# Designing an antibody Fv against a polyribonucleotide nucleotidyltransferase S1 domain

The target is the S1 motif domain of polyribonucleotide nucleotidyltransferase from Orientia tsutsugamushi.

Target sequence: GDIFDGEVVKVIESGAFIKYVTGRDGFVHISEINDTHIKDINAHVKLGDKVKVKIIGIDHKNRVKLTLR

Starting Fv, numbered sequentially along each chain: VH: QVQLVESGGGVVRPGRSLRLSCAASGFTVRDYVMNWVRQAPGKGLEWVAYIVPNDGRKYYRDSVKGRFTISRDDSKNTLYLQMNSLRTEDTAVYYCARFGPDFGTDDYNLADSHVWGLGTTVTVSS VL: DIVMTQSPLSLSVTPGEPASISCRSSQSLVDLGGFSYVDWYLQKPGHSPQLLIYLTLDRFSGVPDRFSGSGSGTEYTLKISRVEAEDVGVYYCMQDGDYPDTFGQGTKLEIK

Modelled complex:
């Protein structure tokens, strides 16, 4: 539930990697960027963007799932 | 450049043991999910085990649970698979692999996020 | 265990023509974050597997844009818009979103 200050460090077609704590990153899926249907992620998120994120899950492989919503 | 090199394969009788090694270069194995995948002659790919970054939690396919142990030696940057009580159905080429992408790690270069070794052959026969 | 079922199991394709390989999972692979951990690999004869597509639709670095992935839920597809001679080998789908990780049976692609 806590909100973190993050920085976009990589953008791919399905989402973006966000560094939200030193030494940690997580992934925001394109459907978690806002409440709209996004066709082109590059129109909404760019490398180096400062964003606020929430953790919505961590799986058994320690993969951190984030949201910008 | 990232690389994985397996060794330790061989021909053994059922019930015996082998230890496979996977030497890594270009990245630190402790920081990534590391996998063993096998391929029996003429068959498809089959996941065997993985070890989770840092805390080292270990996961196995049911058919090898209790017989195989995945581990790593951080000082040697090497992944291992200890295979005990080998059966003829364990006959395969064994690959070590890092699957990409690994979320929750500090991996910004997706070109290096995925690497497989060349494999080492294990033959279990009477 | 999630079963990944590929079809067809073999293809014979004329160079320059398209190819399509499907992979059906025994349960939905869509995760909490809205994405599916589905990868596609090519294993060329005598080689270890190489990644083509990850996260259902993202091309791995250096993979030609004639390769594309799609799907959601239980249905996933790899498409090759124009098959080339270098595309020969066995294609595997794989899910690693739910333990244990599972591969499809493989689809052998040959040039006609």
């Amino acid at each position: 539930g806590d909100i973190f200050d993050g920085e976009v460090v990589k953008v791919i077609e399905s989402g973006a990697f966000i560094k939200y704590v030193t030494g940690r990153d997580g992934f925001v899926h394109i459907s978690e960027i806002n409440d709209t249907h996004i066709k082109d992620i590059n129109a909404h998120v760019k490398l180096g963007d400062k964003v606020k994120v929430k953790i919505i899950g961590i799986d058994h492989k320690n993969r951190v799932k984030l949201t910008l919503r | 450049q990232v690389q994985l090199v397996e060794s330790g394969g061989g021909v053994v009788r059922p019930g015996r043991s082998l230890r496979l090694s996977c030497a890594a270069s270009g990245f630190t194995v402790r920081d990534y999910v590391m996998n063993w995948v096998r391929q029996a002659p003429g068959k498809g790919l089959e996941w065997v085990a993985y070890i989770v970054p840092n805390d080292g939690r270990k996961y196995y396919r049911d058919s090898v649970k209790g017989r195989f142990t995945i581990s790593r030696d951080d000082s040697k940057n090497t992944l291992y698979l200890q295979m005990n009580s080998l059966r003829t159905e364990d006959t395969a080429v064994y690959y070590c692999a890092r699957f990409g992408p690994d979320f929750g790690t500090d991996d910004y270069n997706l070109a290096d996020s995925h690497v497989w070794g060349l494999g080492t052959t294990v033959t279990v026969s009477s | 265990d999630i079963v990944m079922t590929q079809s067809p199991l073999s293809l014979s394709v004329t160079p320059g023509e398209p190819a399509s390989i499907s992979c059906r999972s025994s349960q939905s692979l869509v995760d909490l974050g809205g994405f599916s951990y589905v990868d596609w690999y090519l294993q060329k004869p005598g080689h270890s597997p190489q990644l083509l597509i990850y996260l259902t639709l993202d091309r791995f670095s250096g993979v030609p844009d004639r390769f594309s992935g799609s799907g959601s839920g239980t249905e996933y597809t790899l498409k090759i818009s124009r098959v080339e001679a270098e595309d020969v080998g066995v294609y595997y789908c794989m899910q690693d979103g739910d333990y244990p990780d599972t591969f499809g049976q493989g689809t052998k692609l040959e040039i006609k």

None of these antibodies has been made or assayed, so all structures and binding effects are predictions.

## 1. Heavy F103H + G104K

The modelled interface improves with heavy F103H + G104K, and this CDR-H3 mutant replaces the starting design as the parent. Heavy F103 lies against target F17, F27 and R63. Histidine trades F17 for target G26 and adds a hydrogen bond to the backbone of target V64. Heavy K104 gives up glycine's backbone hydrogen bonds to target D25, while the light G33 backbone gains one to target S31. Neither change can be credited alone.

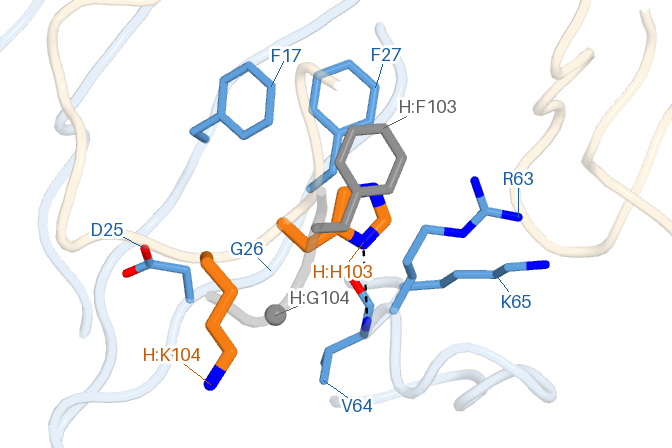
Heavy F103H + G104K with target F17, D25, G26, F27, R63, V64 and K65; old side chains are gray, new ones orange and target residues blue. Dashes in these pictures mark polar contacts in a single prediction; some don't hold up in repeat predictions, and the text doesn't count them.

## 2. Heavy P53S

Heavy P53S leaves predicted affinity about the same, and the parent is kept. This CDR-H2 proline only grazes target K61 and N62, and serine grazes N62 alone, suggesting a peripheral position. Elsewhere, heavy D55 gains a hydrogen bond to target N62 and heavy Y108 meets target K10 and F17, while light G33 loses its bond to target S31.

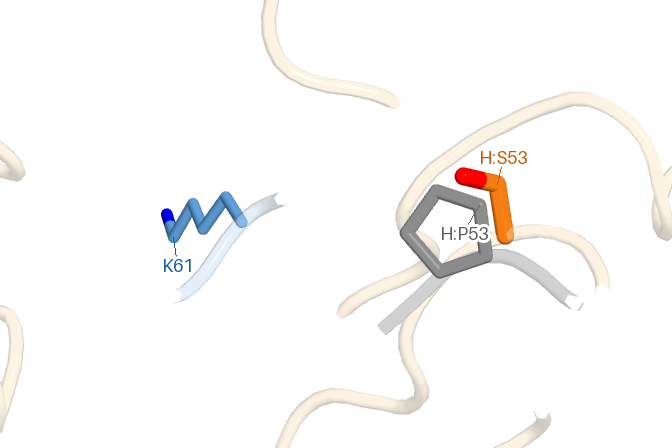
Heavy P53S with target K61.

## 3. Heavy V33T + light F35L

Heavy V33T + light F35L comes out level in the prediction and is not adopted. In CDR-H1, threonine rests against target K61 as the similarly shaped valine does. In CDR-L1, leucine keeps phenylalanine's contacts with target F27 and H29 but loses K65, so an aromatic ring appears dispensable there. The bond from light G33 to target S31 again disappears without evident cost.

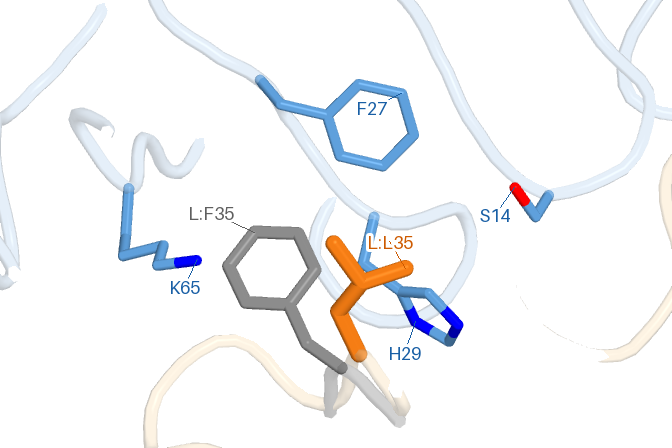
Light F35L with target S14, F27, H29 and K65.

## 4. Light L55K + L57D

Light L55K + L57D is predicted to weaken binding greatly, so the parent stays. The two CDR-L2 leucines cover target F27 (light L55) and target E13 and S14 (light L57). The mutant cannot be placed reliably on the target, leaving its contacts unknown. Plausibly, lysine is a poor partner for the nonpolar ring and aspartate is repelled by the glutamate.

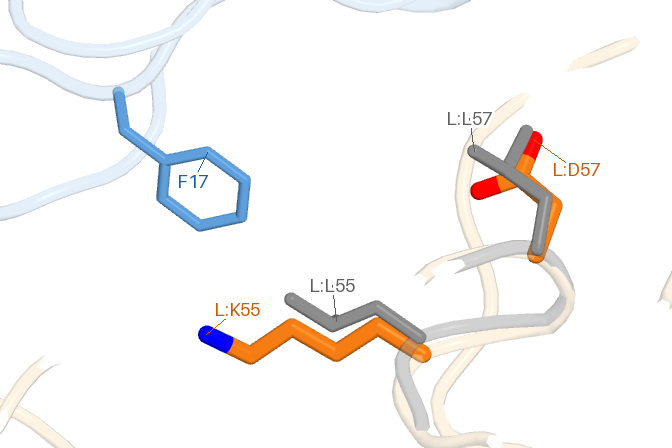
Light L55K + L57D with target F17, the old binder superimposed on the new pose.

## 5. Heavy Y50R + T105S + L110V + light D96S

The predicted effect of heavy Y50R + T105S + L110V + light D96S is strongly negative, and all are dropped. Heavy R50, in CDR-H2, brings a positive charge beside target K61. Light S96, in CDR-L3, hydrogen-bonds to target R63 but cannot reproduce aspartate's salt bridges to K61 and R63. In CDR-H3, heavy S105 adds contact with target D25, whereas the shorter heavy V110 loses target K10. A poorer charge match is a likely cause, though the changes are not separated here.

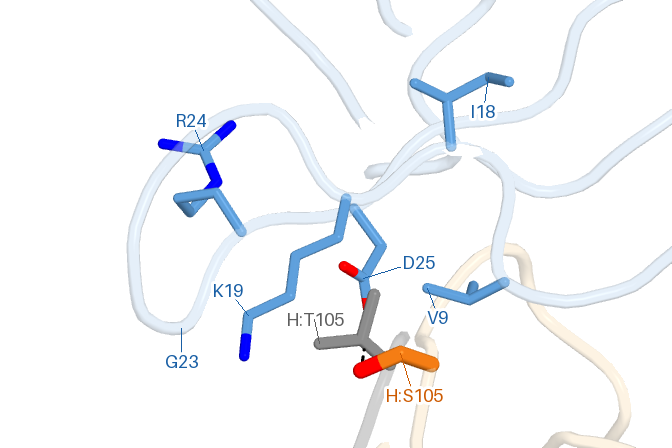
Heavy T105S with target V9, I18, K19, G23, R24 and D25.

## 6. Light T56V

With light T56V, predicted affinity increases, and the mutant becomes the parent. The change swaps a hydroxyl for a methyl group in CDR-L2, between the target-facing light L55 and L57. Neither threonine nor valine touches the target consistently, so the contacts do not explain the gain.

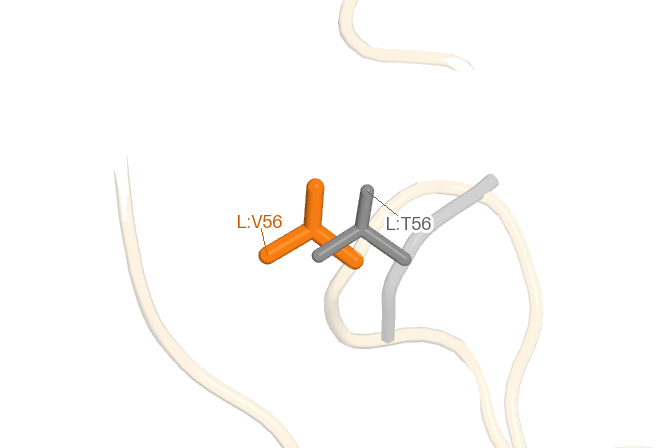
Light T56V, with no target residue near enough to draw.

## 7. Light D96Y + D101L

The modelled interface deteriorates sharply with light D96Y + D101L, which is discarded. In the parent, both CDR-L3 aspartates form salt bridges with target K61. Light D96 also pairs with target R63 and makes backbone hydrogen bonds to both residues. No dependable pose emerges for the mutant, but its uncharged side chains cannot form salt bridges, which probably accounts for the loss.

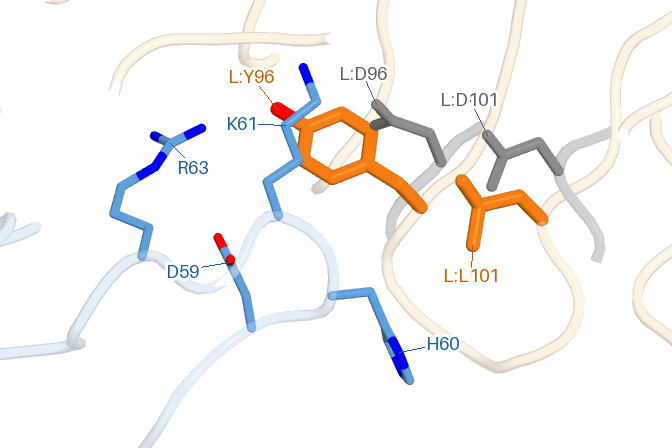
Light D96Y + D101L with target D59, H60, K61 and R63.

## 8. Heavy P101Q + light G97S

Heavy P101Q + light G97S comes out behind in the prediction, and the parent stands. Both positions, in CDR-H3 and CDR-L3, only skim the target before and after. Heavy T105 gains contact with target K19, but heavy H103 loses its bond to the target V64 backbone. Proline and glycine strongly influence backbone shape, so the cost may lie in loop geometry.

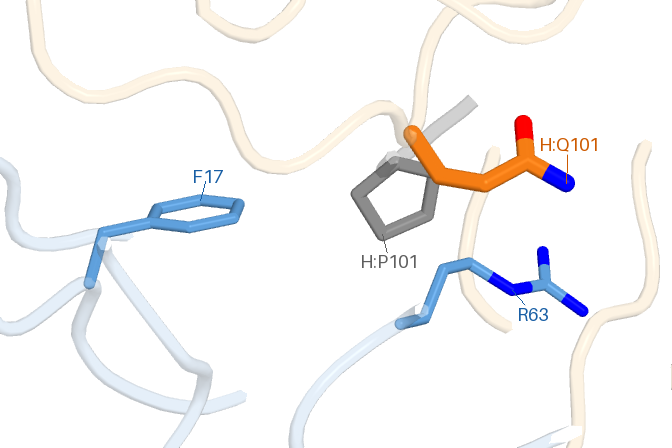
Heavy P101Q with target F17 and R63.

## 9. Heavy D55N + light Y37E

For heavy D55N + light Y37E, predicted affinity decreases, and neither change is kept. Heavy position 55 stays marginal to target N62. In CDR-L1, light Y37 lies against target R63 and K65; glutamate exchanges this packing for a salt bridge to R63 but sits near the acidic target D59. Heavy R57 and light G34 also lose their hydrogen bonds to the target. The new ion pair apparently cannot offset these costs.

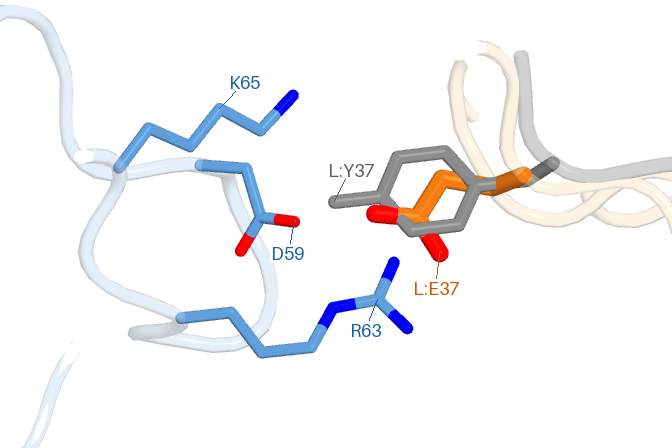
Light Y37E with target D59, R63 and K65.

## 10. Heavy Y50R

Heavy Y50R alone has a strongly negative predicted effect and is not retained. Tyrosine packs against target H60 and K61 and hydrogen-bonds to H60. Arginine keeps that bond but loses the H60 packing and places its charge next to K61, making repulsion a likely cause. Neighbouring heavy V52 loses target K61, and heavy R57 loses its bond to the target H60 backbone.

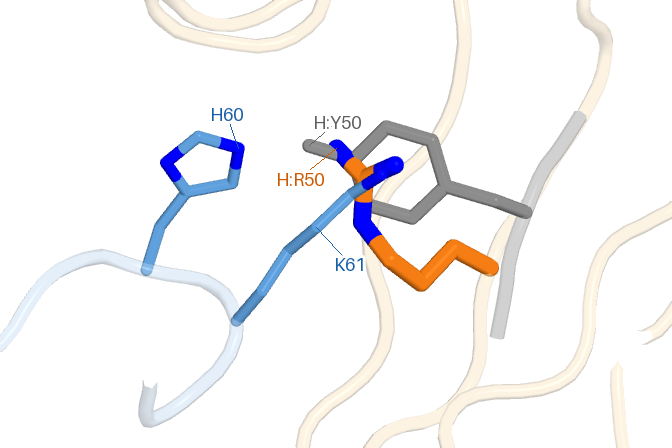
Heavy Y50R with target H60 and K61.

## 11. Heavy R57H + K104N + T105H + light D58N

Heavy R57H + K104N + T105H + light D58N falls far behind in the prediction, leaving the parent in place. Histidine at heavy 57, in CDR-H2, loses arginine's hydrogen bonds to target N62 and the H60 backbone. Heavy N104 gains bonds to target D25 and N62, while heavy H105 loses the one to D25. In CDR-L2, light D58 fits against target I12, E13 and S14, bonding to the backbones of the latter two and the S14 hydroxyl. Asparagine loses the S14 backbone bond and the packing with E13 and S14. Damage at either CDR2 loop could be responsible.

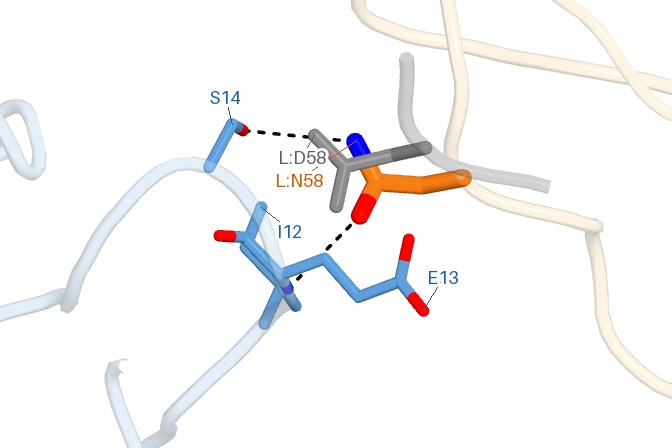
Light D58N with target I12, E13 and S14.

## 12. Heavy D102Q + light D58I

With heavy D102Q + light D58I, predicted affinity decreases steeply, and the parent is unchanged. Heavy D102, in CDR-H3, has only a glancing contact with target R63 to lose. Light I58 still touches target I12 and E13, but its nonpolar side chain makes none of aspartate's hydrogen bonds, a plausible source of the decline. Heavy H103, heavy Y108 and light Y54 also lose contacts with target V64, V9 and I12, respectively.

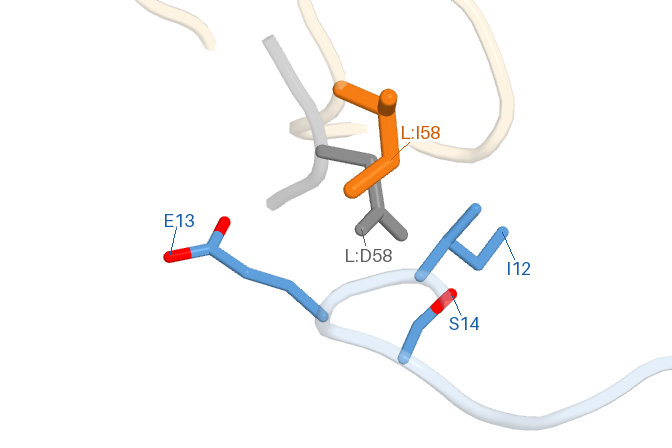
Light D58I with target I12, E13 and S14.

## 13. Heavy D55E + light D58S

Heavy D55E + light D58S is predicted to weaken binding substantially and is set aside. The longer heavy E55 reaches target N62 with a hydrogen bond, although heavy V52 loses target K61. Of aspartate's whole network, light S58 retains only a bond to target S14. Serine seems too small to substitute, even though it removes a negative charge near target E13.

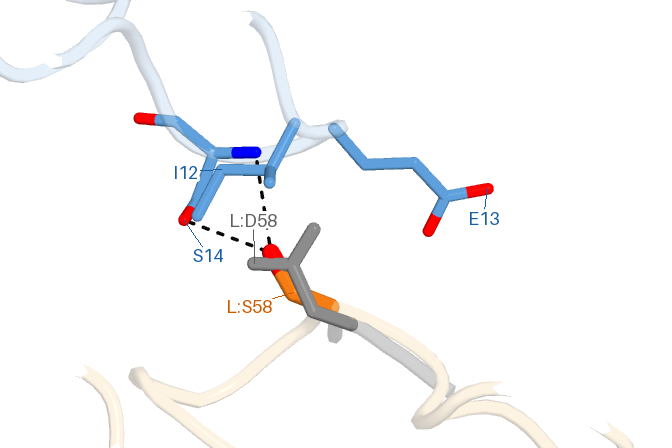
Light D58S with target I12, E13 and S14.

## 14. Light G33M

Light G33M causes the modelled interface to deteriorate, so the parent is kept. Methionine extends from CDR-L1 to target I56, G57 and K65. However, the backbone hydrogen bonds from light 33 to target S31 and from light G34 to target H29 both vanish. The long side chain may gain its packing by displacing the loop.

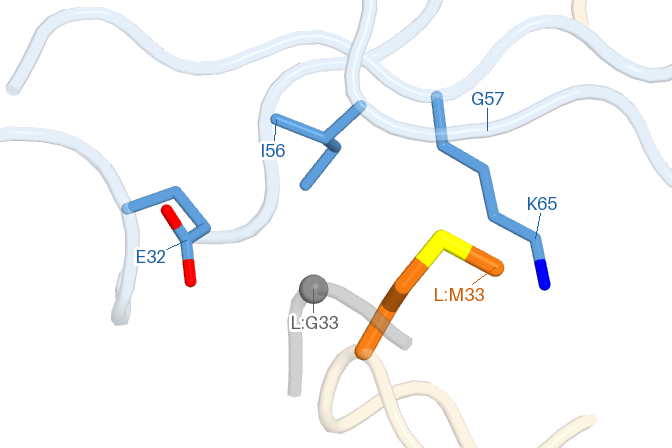
Light G33M with target E32, I56, G57 and K65.

## 15. Heavy H103F + light G33A + F35I + Y37F

Heavy H103F + light G33A + F35I + Y37F comes out ahead in the prediction and becomes the parent. The restored heavy F103 gives up the bond to target V64 and covers target F17 and G26 as well as F27 and R63. Light A33 loses the bond to target S31 and meets target I56 and K65, but unlike methionine it spares the bond from light G34 to target H29. Light I35 and F37 preserve their predecessors' contacts, and light D31 adds packing against target K65. Broader nonpolar contact may explain the gain, though no single change is isolated.

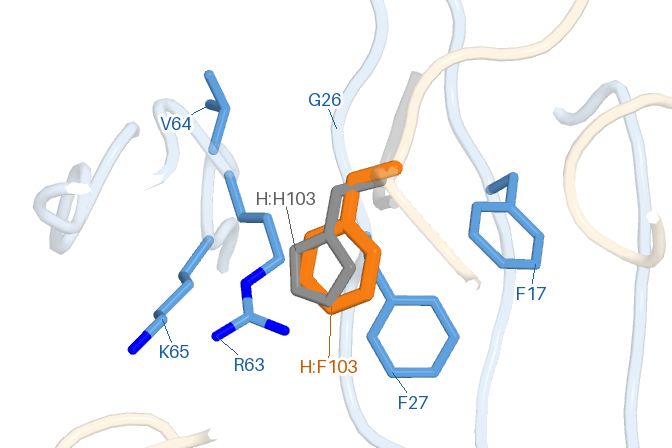
Heavy H103F with target F17, G26, F27, R63, V64 and K65.

## 16. Heavy Y50R

On the new parent, heavy Y50R is predicted to weaken binding and is not adopted. Arginine now loses both the packing and the hydrogen bond that tyrosine makes with target H60. New contacts from heavy Y108 to target K10 and light D96 to target K61 do not compensate. As in mutants 5 and 10, the arginine sits beside target K61, supporting repulsion as a shared cause.

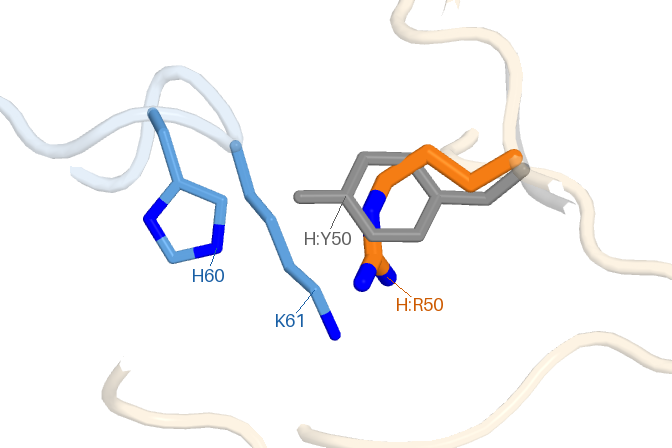
Heavy Y50R with target H60 and K61.

## 17. Heavy R57H + light D58K

The predicted effect of heavy R57H + light D58K is strongly negative, and the parent is retained. Heavy H57 again loses the bonds to target H60 and N62. Light K58 touches only target I12, which light Y54 no longer contacts. Lysine might seem a natural partner for target E13, yet no salt bridge forms. This site probably needs a hydrogen-bond acceptor more than an opposite charge.

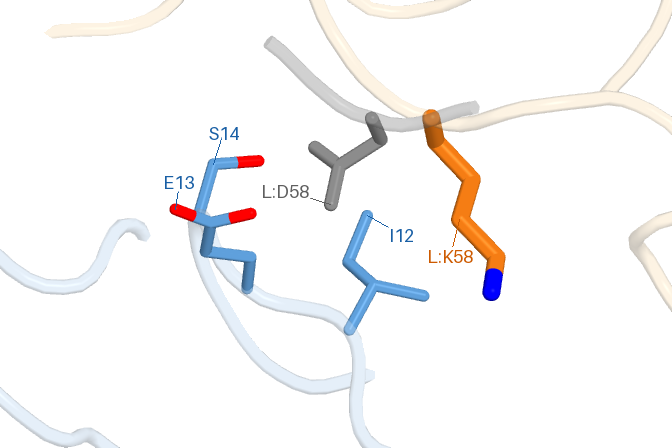
Light D58K with target I12, E13 and S14.

## Final design and what the predictions favor

Mutant 15 is the best design overall, far ahead of the start in the prediction and with a confidently modelled interface. It carries heavy G104K + light G33A + F35I + Y37F + T56V, heavy position 103 having returned to phenylalanine.

Final Fv: VH: QVQLVESGGGVVRPGRSLRLSCAASGFTVRDYVMNWVRQAPGKGLEWVAYIVPNDGRKYYRDSVKGRFTISRDDSKNTLYLQMNSLRTEDTAVYYCARFGPDFKTDDYNLADSHVWGLGTTVTVSS VL: DIVMTQSPLSLSVTPGEPASISCRSSQSLVDLAGISFVDWYLQKPGHSPQLLIYLVLDRFSGVPDRFSGSGSGTEYTLKISRVEAEDVGVYYCMQDGDYPDTFGQGTKLEIK

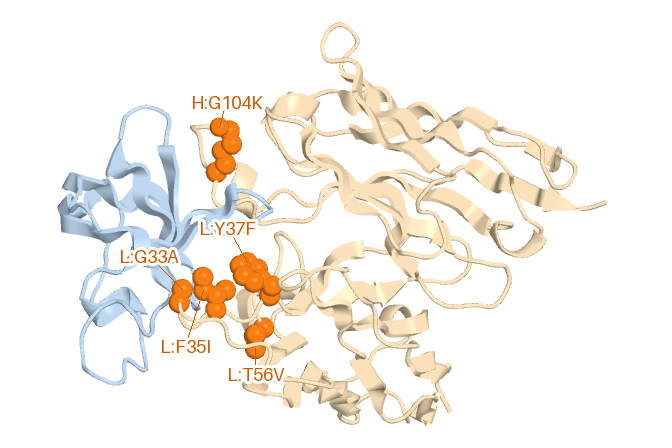
The final complex, with the target in pale blue, the binder in pale orange and side chains that differ from the start as orange spheres.

The predictions favor acidic partners for the target's basic patch: light D96 and D101 at target K61 and R63, with light D31 at target K65. Beside them, they favor tyrosine at heavy 50 and a long hydrogen-bond donor, arginine, at heavy 57. At target I12 to S14, aspartate at light 58 appears best suited. Every mutant replacing it falls far behind, although each also carries other changes.

Around target F17 and F27 and along target R63 and K65, the models favor uncharged packing residues: heavy F103 and light I35, F37 and L55. They also favor a small residue at light 33 and, for reasons the contacts leave open, valine at light 56. They argue against a positive charge at heavy 50, a long side chain at light 33 and, on the evidence of combined changes, charges in place of light 37, 55 or 57 and the loss of the CDR-L3 aspartates.